# Design review: an antibody Fv against a cyanobacterial RNA-binding protein

The target, an RNA-binding protein from Cyanophyceae or possibly one domain of it: MISPQTVATPNYRELAVFLIQPLLDTPEKLVISSETTLGGRKVRLRVAFAPTDKGRVFGRGGRTINAIRTVLECAARAANQDVNLEVYE

The starting Fv: VH: QVQLVQSGAEVKKPGASVKVSCKASGYNITDLGLNWMRQAPGQGLEWMGWIFGLLSITTYADKFQGRVTFTLDTSISTAYMELSRLRSDDTAVYYCARDLLENDYVSLALGIWGQGTLVTVSS VL: DVVMTQSPLSLPVTLGQPASISCRSSQSVLEGFGVNRLHWYLQKPGQSPQLLIYLASNRASGVPDRFSGSGSGTDFTLKISRVEAEDVGVYYCMQSTRLPDTFGQGTKLEIK

This is the structural model for those sequences.
């Protein structure tokens, strides 16, 4: 019997901190909350940071925030979860 | 322009291993997932697994677990699929394909495909 | 595994006429935020597959607007409003909501 690949459930909040915090001029204003529903399948991350950091977090044409979303979504795929990152300010 | 270029056709004997390469250009190979598929002659497509280099994640379909290994060499922008203990029913065209990135979603569609590598396993 | 079932498996069509291909999944392909991870590919003779439709209904870049996709959950349809000679090949649906990713058996479209 071939064992299924072991998949650890990521700490999405910690991963999001790791990806976002280095971009910030005011890292102490970073707030990330995580809500998990549908029996663990659905993970919603809500992110807030200083308004003056918006340009650095989003990047040109939204490319930076989309790259961050891609990393989170790929981590979630491996754990059979779905993750969404929403930015609030 | 994004492009995936695979290594050339191979002929192998049963019990051997094969290592197919997939060289990426136009993007950083670690930034999006890369899938491996195969297609036996006259048959449909079969997903073998996926590698995401940024987080060092690999996922293999159960059928191939224990026989297949995906690796990346980021210094030359190249992915590898190695399949061991080959059998005649491993004869197929092997494809690499990158995940599509579109708008705000990672759709997990197969957006860019390599040209395919024929691997023939015969005595 | 999610089983993807296409019909028909062979589709002869007269040039200029519409074509329709069905794809049914054994489990819903909606992911946790309500997106259908169902995609369509065309493999022309002697070529690699190419993406036509992603997320059930979005045309990939460069795909003519005569191709359209619809459906949700377990039942999906690819339509070609007016078949052209370059549309010949094998069409595959694929789901990527639940590992492992799985393909339908393929529908061979040919001009009669």

The site has a helical face, running from R63 to A78, and neighbouring strands that carry R41 to R44 and D82 to N84. The heavy chain lies mainly against the helix and the light chain against the strands, and both reach R77.

Binder residues take the prefix H: for heavy or L: for light, and target residues have none. Numbering is sequential along each chain and follows no antibody scheme. Every structure and binding effect here is a computed estimate, presumably reasonable but never measured.

## Light chain contacts with D82 and R77

The starting Fv is the initial working design, and the first candidate mutates R to T at position L:37, in CDR-L1, where the arginine forms a salt bridge with D82. It is predicted to bind far more weakly. No reliable binding pose emerges, so the cause is uncertain, but a short neutral side chain may be a poor substitute for a long positive one near this acid.

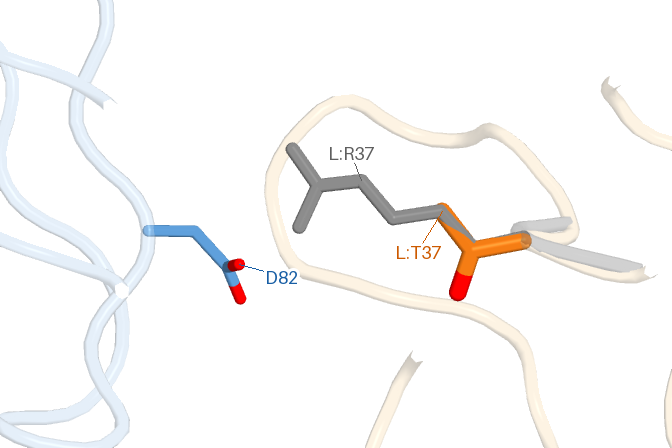
R to T at position L:37, overlaid on the earlier pose, with the old side chain gray, the new one orange and the target's D82 blue. Only one of the repeated predictions is pictured each time, with dashes for its possible hydrogen bonds; the text goes by what most predictions agree on, which may be fewer bonds.

In CDR-L3, L:L99 rests against R77, and the next mutation is L to V at position L:99. Much weaker binding is predicted, and the Fv cannot be placed on the target with confidence. Valine is shorter and branches nearer the backbone, so it probably cannot reproduce leucine's fit.

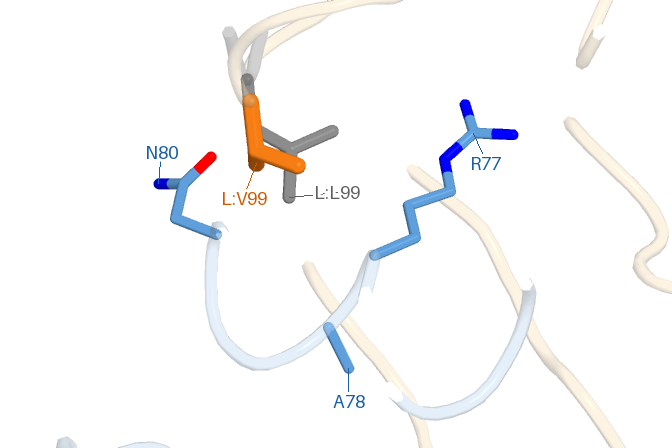
L to V at position L:99, with R77, A78 and N80.

## CDR-H3 near E73

Y to R at position H:105 replaces a tyrosine that only grazes E73. This candidate is predicted to bind more tightly and becomes the working design. The arginine forms a salt bridge with E73, while H:N35 gains a hydrogen bond to R77 and H:L54 loses touch with V71. A flexible polar side chain plausibly suits this charged stretch of helix better than an aromatic ring, though the salt bridge itself need not be the reason.

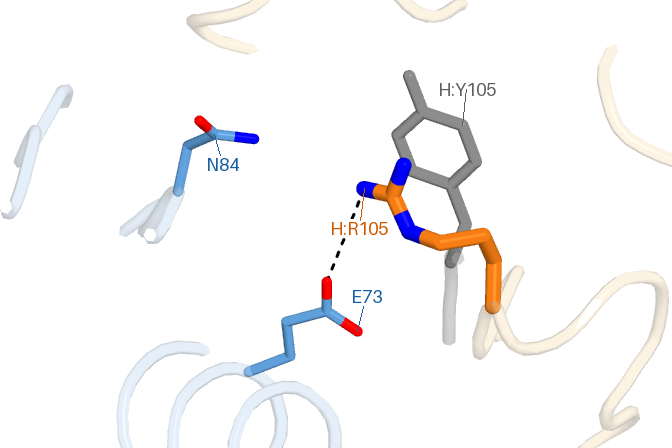
Y to R at position H:105, with E73 and N84.

## The light chain loops around R41

L:T97 hydrogen-bonds to R41 through its backbone. With T to N at position L:97, predicted binding is about the same, and threonine stays. Asparagine keeps the backbone bond and adds one from its side chain. The L:R37 salt bridge to D82, absent from the working design, reappears, while L:F33 loses V43. These gains and losses may cancel.

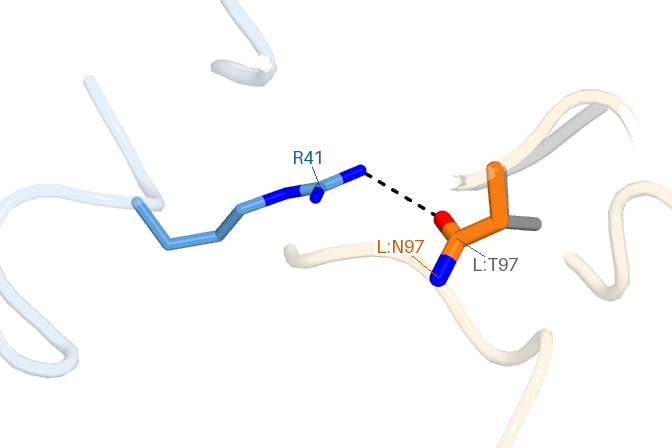
T to N at position L:97, with R41.

Next door, R to E at position L:98 reverses a positive charge that sits close to the equally positive R41. The candidate is predicted to bind no more tightly or weakly, and is set aside. Glutamate does form a salt bridge with R41. However, L:R37 now approaches R41 as it pairs with D82, and L:F33 comes away from V43 and R44. Relieving one repulsion seems to bring costs nearby.

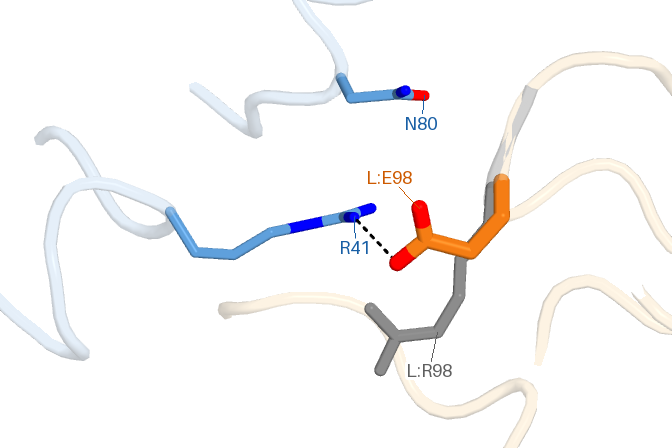
R to E at position L:98, with R41 and N80.

V to K at position L:35 changes a CDR-L1 residue that has no lasting contact with the target. The prediction is tighter binding, and the mutation joins the working design. Lysine makes no lasting contact either, so the contacts do not explain the gain. An effect on the loop's shape or surface charge is possible.

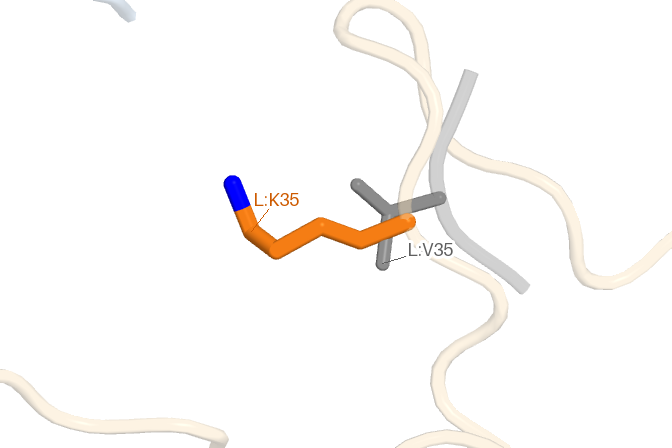
V to K at position L:35, with no target residue near enough to draw.

## The heavy chain on the helical face

In CDR-H3, L to F at position H:108 enlarges a side chain that lies against R77. This candidate is predicted to bind more tightly and is carried forward. The ring covers E73 and C74 as well as R77, and H:V106 picks up packing against E73. A broad, flat side chain probably fills the space over adjacent helical turns better than leucine, using the nonpolar stems of the charged residues as a surface.

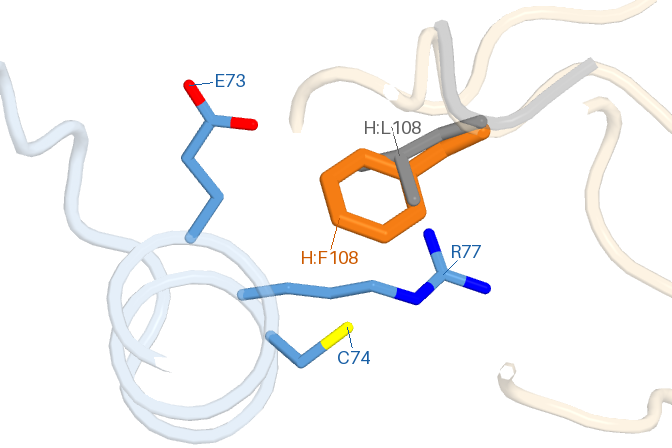
L to F at position H:108, with E73, C74 and R77.

Earlier in that loop, H:D104 leans on N66. D to G at position H:104 removes the side chain. Predicted binding hardly moves, and aspartate is retained. Glycine only brushes N66 and T70, and H:V106 loses its contact with T70, which suggests that packing at this end of the helix contributes little.

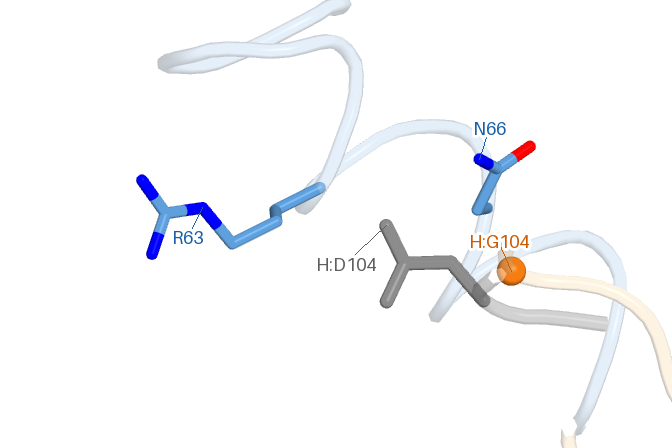
D to G at position H:104, with R63 and N66.

T to L at position H:59 alters a CDR-H2 residue that, in the working design, just reaches A78. The candidate is predicted to bind far more weakly and is dropped. Leucine makes only a glancing contact with C74, and the Fv shifts on the target. H:W50 trades R77 for T70, H:F52 trades C74 for A67, and H:N35 loses its hydrogen bond to R77, while H:D31 gains a salt bridge with R63. The larger, nonpolar side chain may not fit the original arrangement, and the new contacts apparently fail to replace the grip around R77.

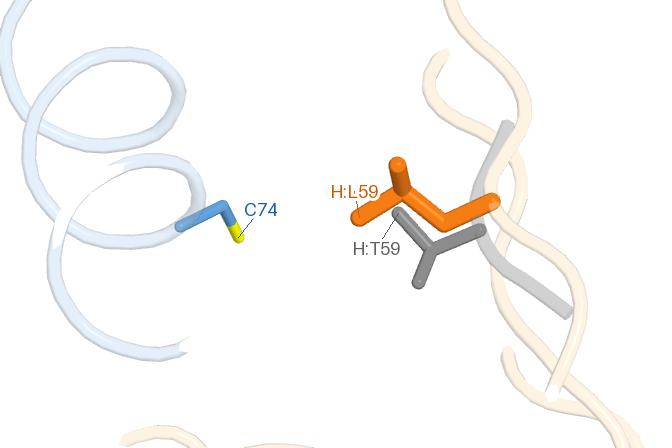
T to L at position H:59, with C74 and the earlier binder overlaid on the candidate's pose.

## CDR-L1 and CDR-L3 from the strands to the helix end

R to Q at position L:98 neutralises the positive charge beside R41. Binding is predicted to stay level, so the working design keeps arginine. Glutamine has only faint contact with R41 and N80. Taken with the glutamate result, this suggests that the like-charge pairing costs little.

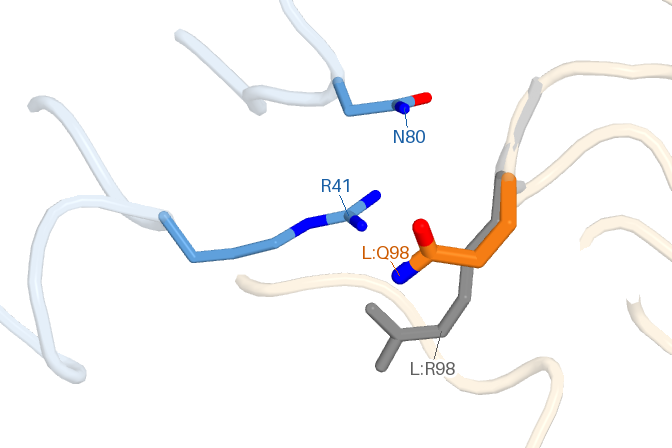
R to Q at position L:98, with R41 and N80.

T to K at position L:97 puts a long, positive side chain on the residue whose backbone bonds to R41. This candidate is predicted to bind about as tightly as the working design and is not adopted. The backbone bond disappears, lysine skims N80, and L:E31 stops packing against D82. That hydrogen bond therefore looks dispensable.

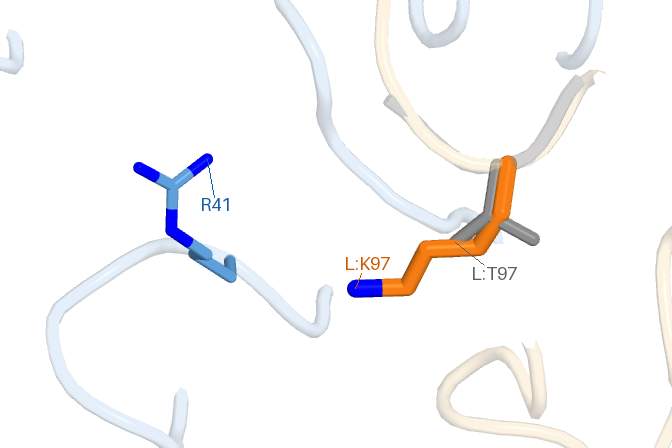
T to K at position L:97, with R41.

R to W at position L:98 exchanges the arginine near R41 for a large aromatic ring. The prediction shows no real change in binding, and arginine remains. Tryptophan lies against R41, but since acidic, neutral and aromatic replacements all fare alike, this position probably has little influence.

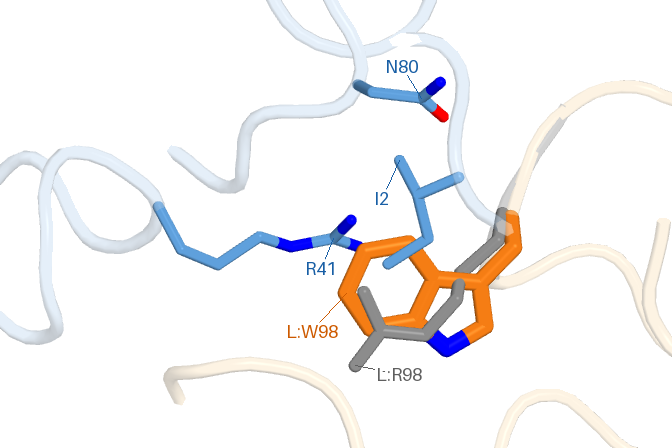
R to W at position L:98, with I2, R41 and N80.

In CDR-L1, L:E31 packs against D82 although both are negative. E to N at position L:31 removes the binder's charge there. Similar binding is predicted, and the mutation is left out. Asparagine still touches D82, but L:F33 loses V43 and L:T97 loses its bond to R41. Any electrostatic relief may be offset by that looser fit.

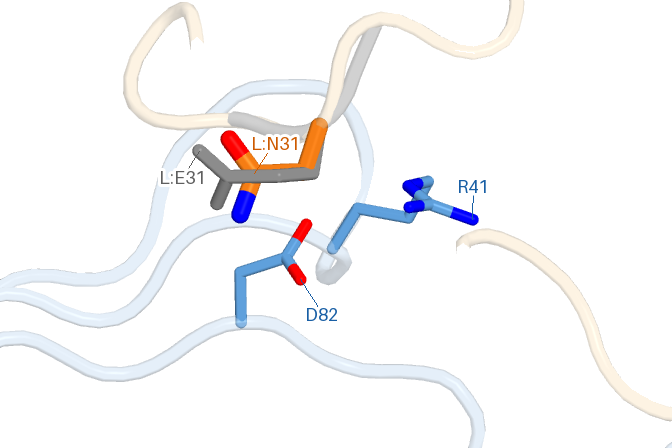
E to N at position L:31, with R41 and D82.

In the working design, L:L99 lies against R77 and A78, and its backbone hydrogen-bonds to N80. The candidate with L to S at position L:99 is predicted to bind more weakly, so leucine stays. Serine keeps only a marginal contact with N80. R77 gains a salt bridge with H:D99 but loses its hydrogen bond with H:N35. A small polar group presumably leaves the end of the helix poorly covered.

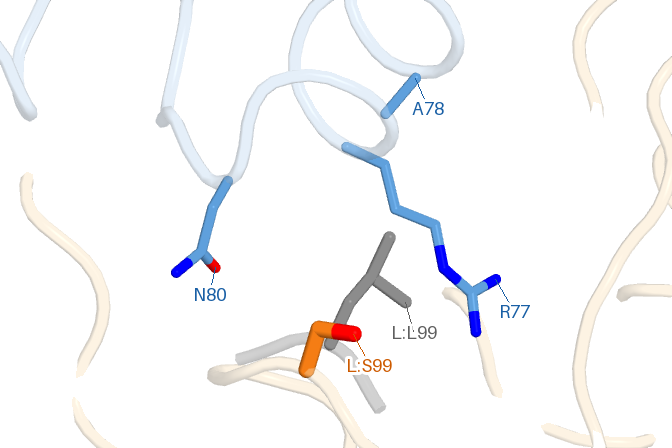
L to S at position L:99, with R77, A78 and N80.

G to K at position L:32 adds a side chain where the backbone hydrogen-bonds to K42 and D82. Predicted binding is essentially unchanged, and glycine is kept. Lysine lies along L38, R41, K42 and D82, retaining the backbone bond to D82 only. L:R98 gains a salt bridge with D82, while the contacts of H:V106 with E73 and L:T97 with R41 lapse. There seems to be room for a side chain, with no net benefit.

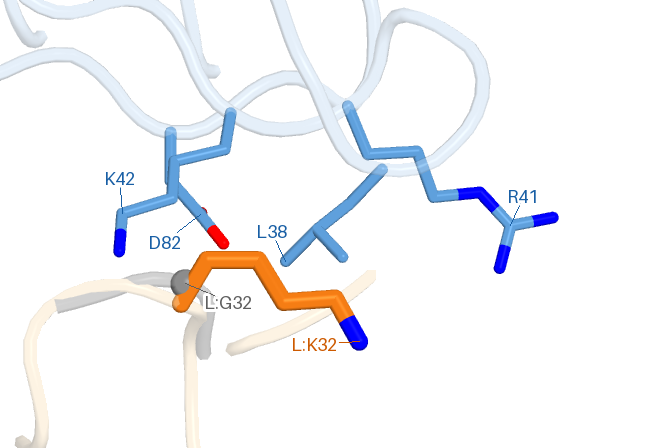
G to K at position L:32, with L38, R41, K42 and D82.

T to E at position L:97 introduces an acid at the backbone contact with R41. The candidate is predicted to bind much more weakly and goes no further. It has no dependable pose from which to read contacts. Because asparagine and lysine are tolerated, negative charge is a likelier cause than size, perhaps through repulsion from D82 or the binder's own acidic residues.

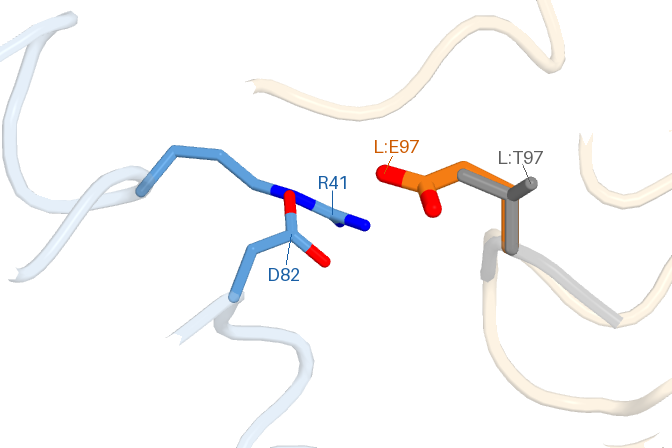
T to E at position L:97, overlaid on the earlier pose, with R41 and D82.

L to I at position L:99 moves the branch point of the side chain that covers R77 and A78. Weaker binding is predicted, and the working design stands. Isoleucine keeps the R77 contact and the backbone bond to N80 but misses A78. Alongside valine and serine, it suggests that leucine's particular shape matters and that nonpolar character alone is insufficient.

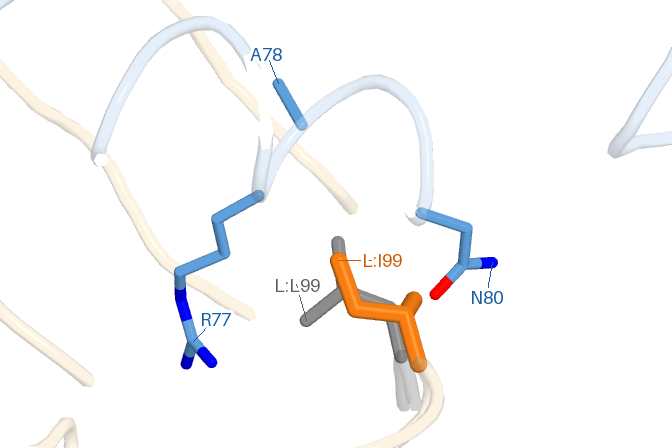
L to I at position L:99, with R77, A78 and N80.

## CDR-H3 beside N66, R69 and E73

H:R105 forms a salt bridge with E73 and lies against N66 and the like-charged R69. With R to Q at position H:105, the Fv is predicted to bind about equally well, and arginine is retained. Glutamine holds no persistent target contact, so the salt bridge appears unnecessary in this background. Repulsion from R69 may offset it, and the earlier gain may owe more to removing tyrosine.

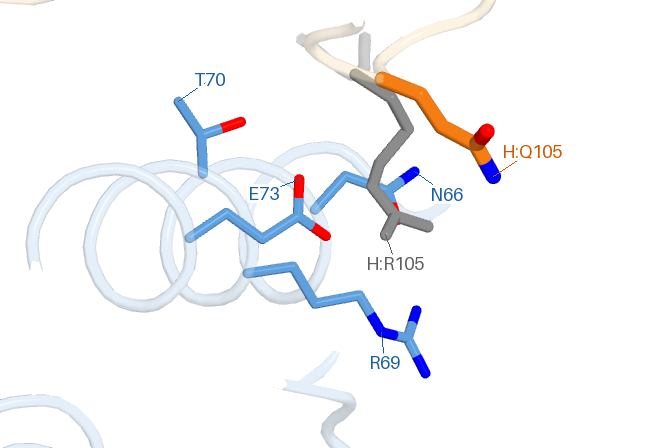
R to Q at position H:105, with N66, R69, T70 and E73.

## The whole interface

The best design combines Y to R at position H:105, V to K at position L:35 and L to F at position H:108. It is predicted to bind far more tightly than the starting Fv, with a confidently modelled interface.

Its sequence: VH: QVQLVQSGAEVKKPGASVKVSCKASGYNITDLGLNWMRQAPGQGLEWMGWIFGLLSITTYADKFQGRVTFTLDTSISTAYMELSRLRSDDTAVYYCARDLLENDRVSFALGIWGQGTLVTVSS VL: DVVMTQSPLSLPVTLGQPASISCRSSQSVLEGFGKNRLHWYLQKPGQSPQLLIYLASNRASGVPDRFSGSGSGTDFTLKISRVEAEDVGVYYCMQSTRLPDTFGQGTKLEIK

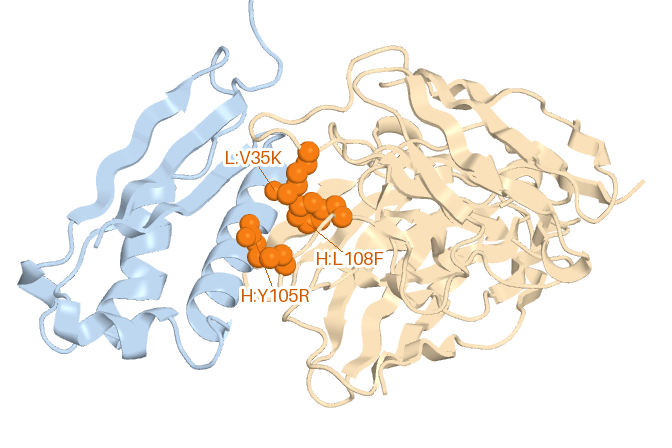
The final complex, with the target pale blue, the binder pale orange and the side chains that differ from the start as orange spheres.

The predictions favor close packing around C74, R77 and A78, with an aromatic ring at H:108 and leucine specifically at L:99. H:W50, H:N35 and L:D101 complete the enclosure of R77 through packing, a hydrogen bond and a salt bridge. Nonpolar H:F52, H:L54, H:L55, H:I57 and H:V106 cover the helix, and L:F33 spans the strands. No candidate mutates these supporting residues, so their roles rest on modelled contacts alone.

Toward the edges, the predictions favor a flexible polar residue at H:105 and, for unclear reasons, lysine at L:35. They also favor keeping arginine at L:37, although its salt bridge is absent from the final interface. L:31, L:32, L:98 and H:104 tolerate the replacements tried, but neater charge pairing or extra contact there brings no predicted gain. The changes to avoid are an acid at L:97, a bulkier nonpolar residue such as leucine at H:59, and a shorter or differently branched side chain at L:99.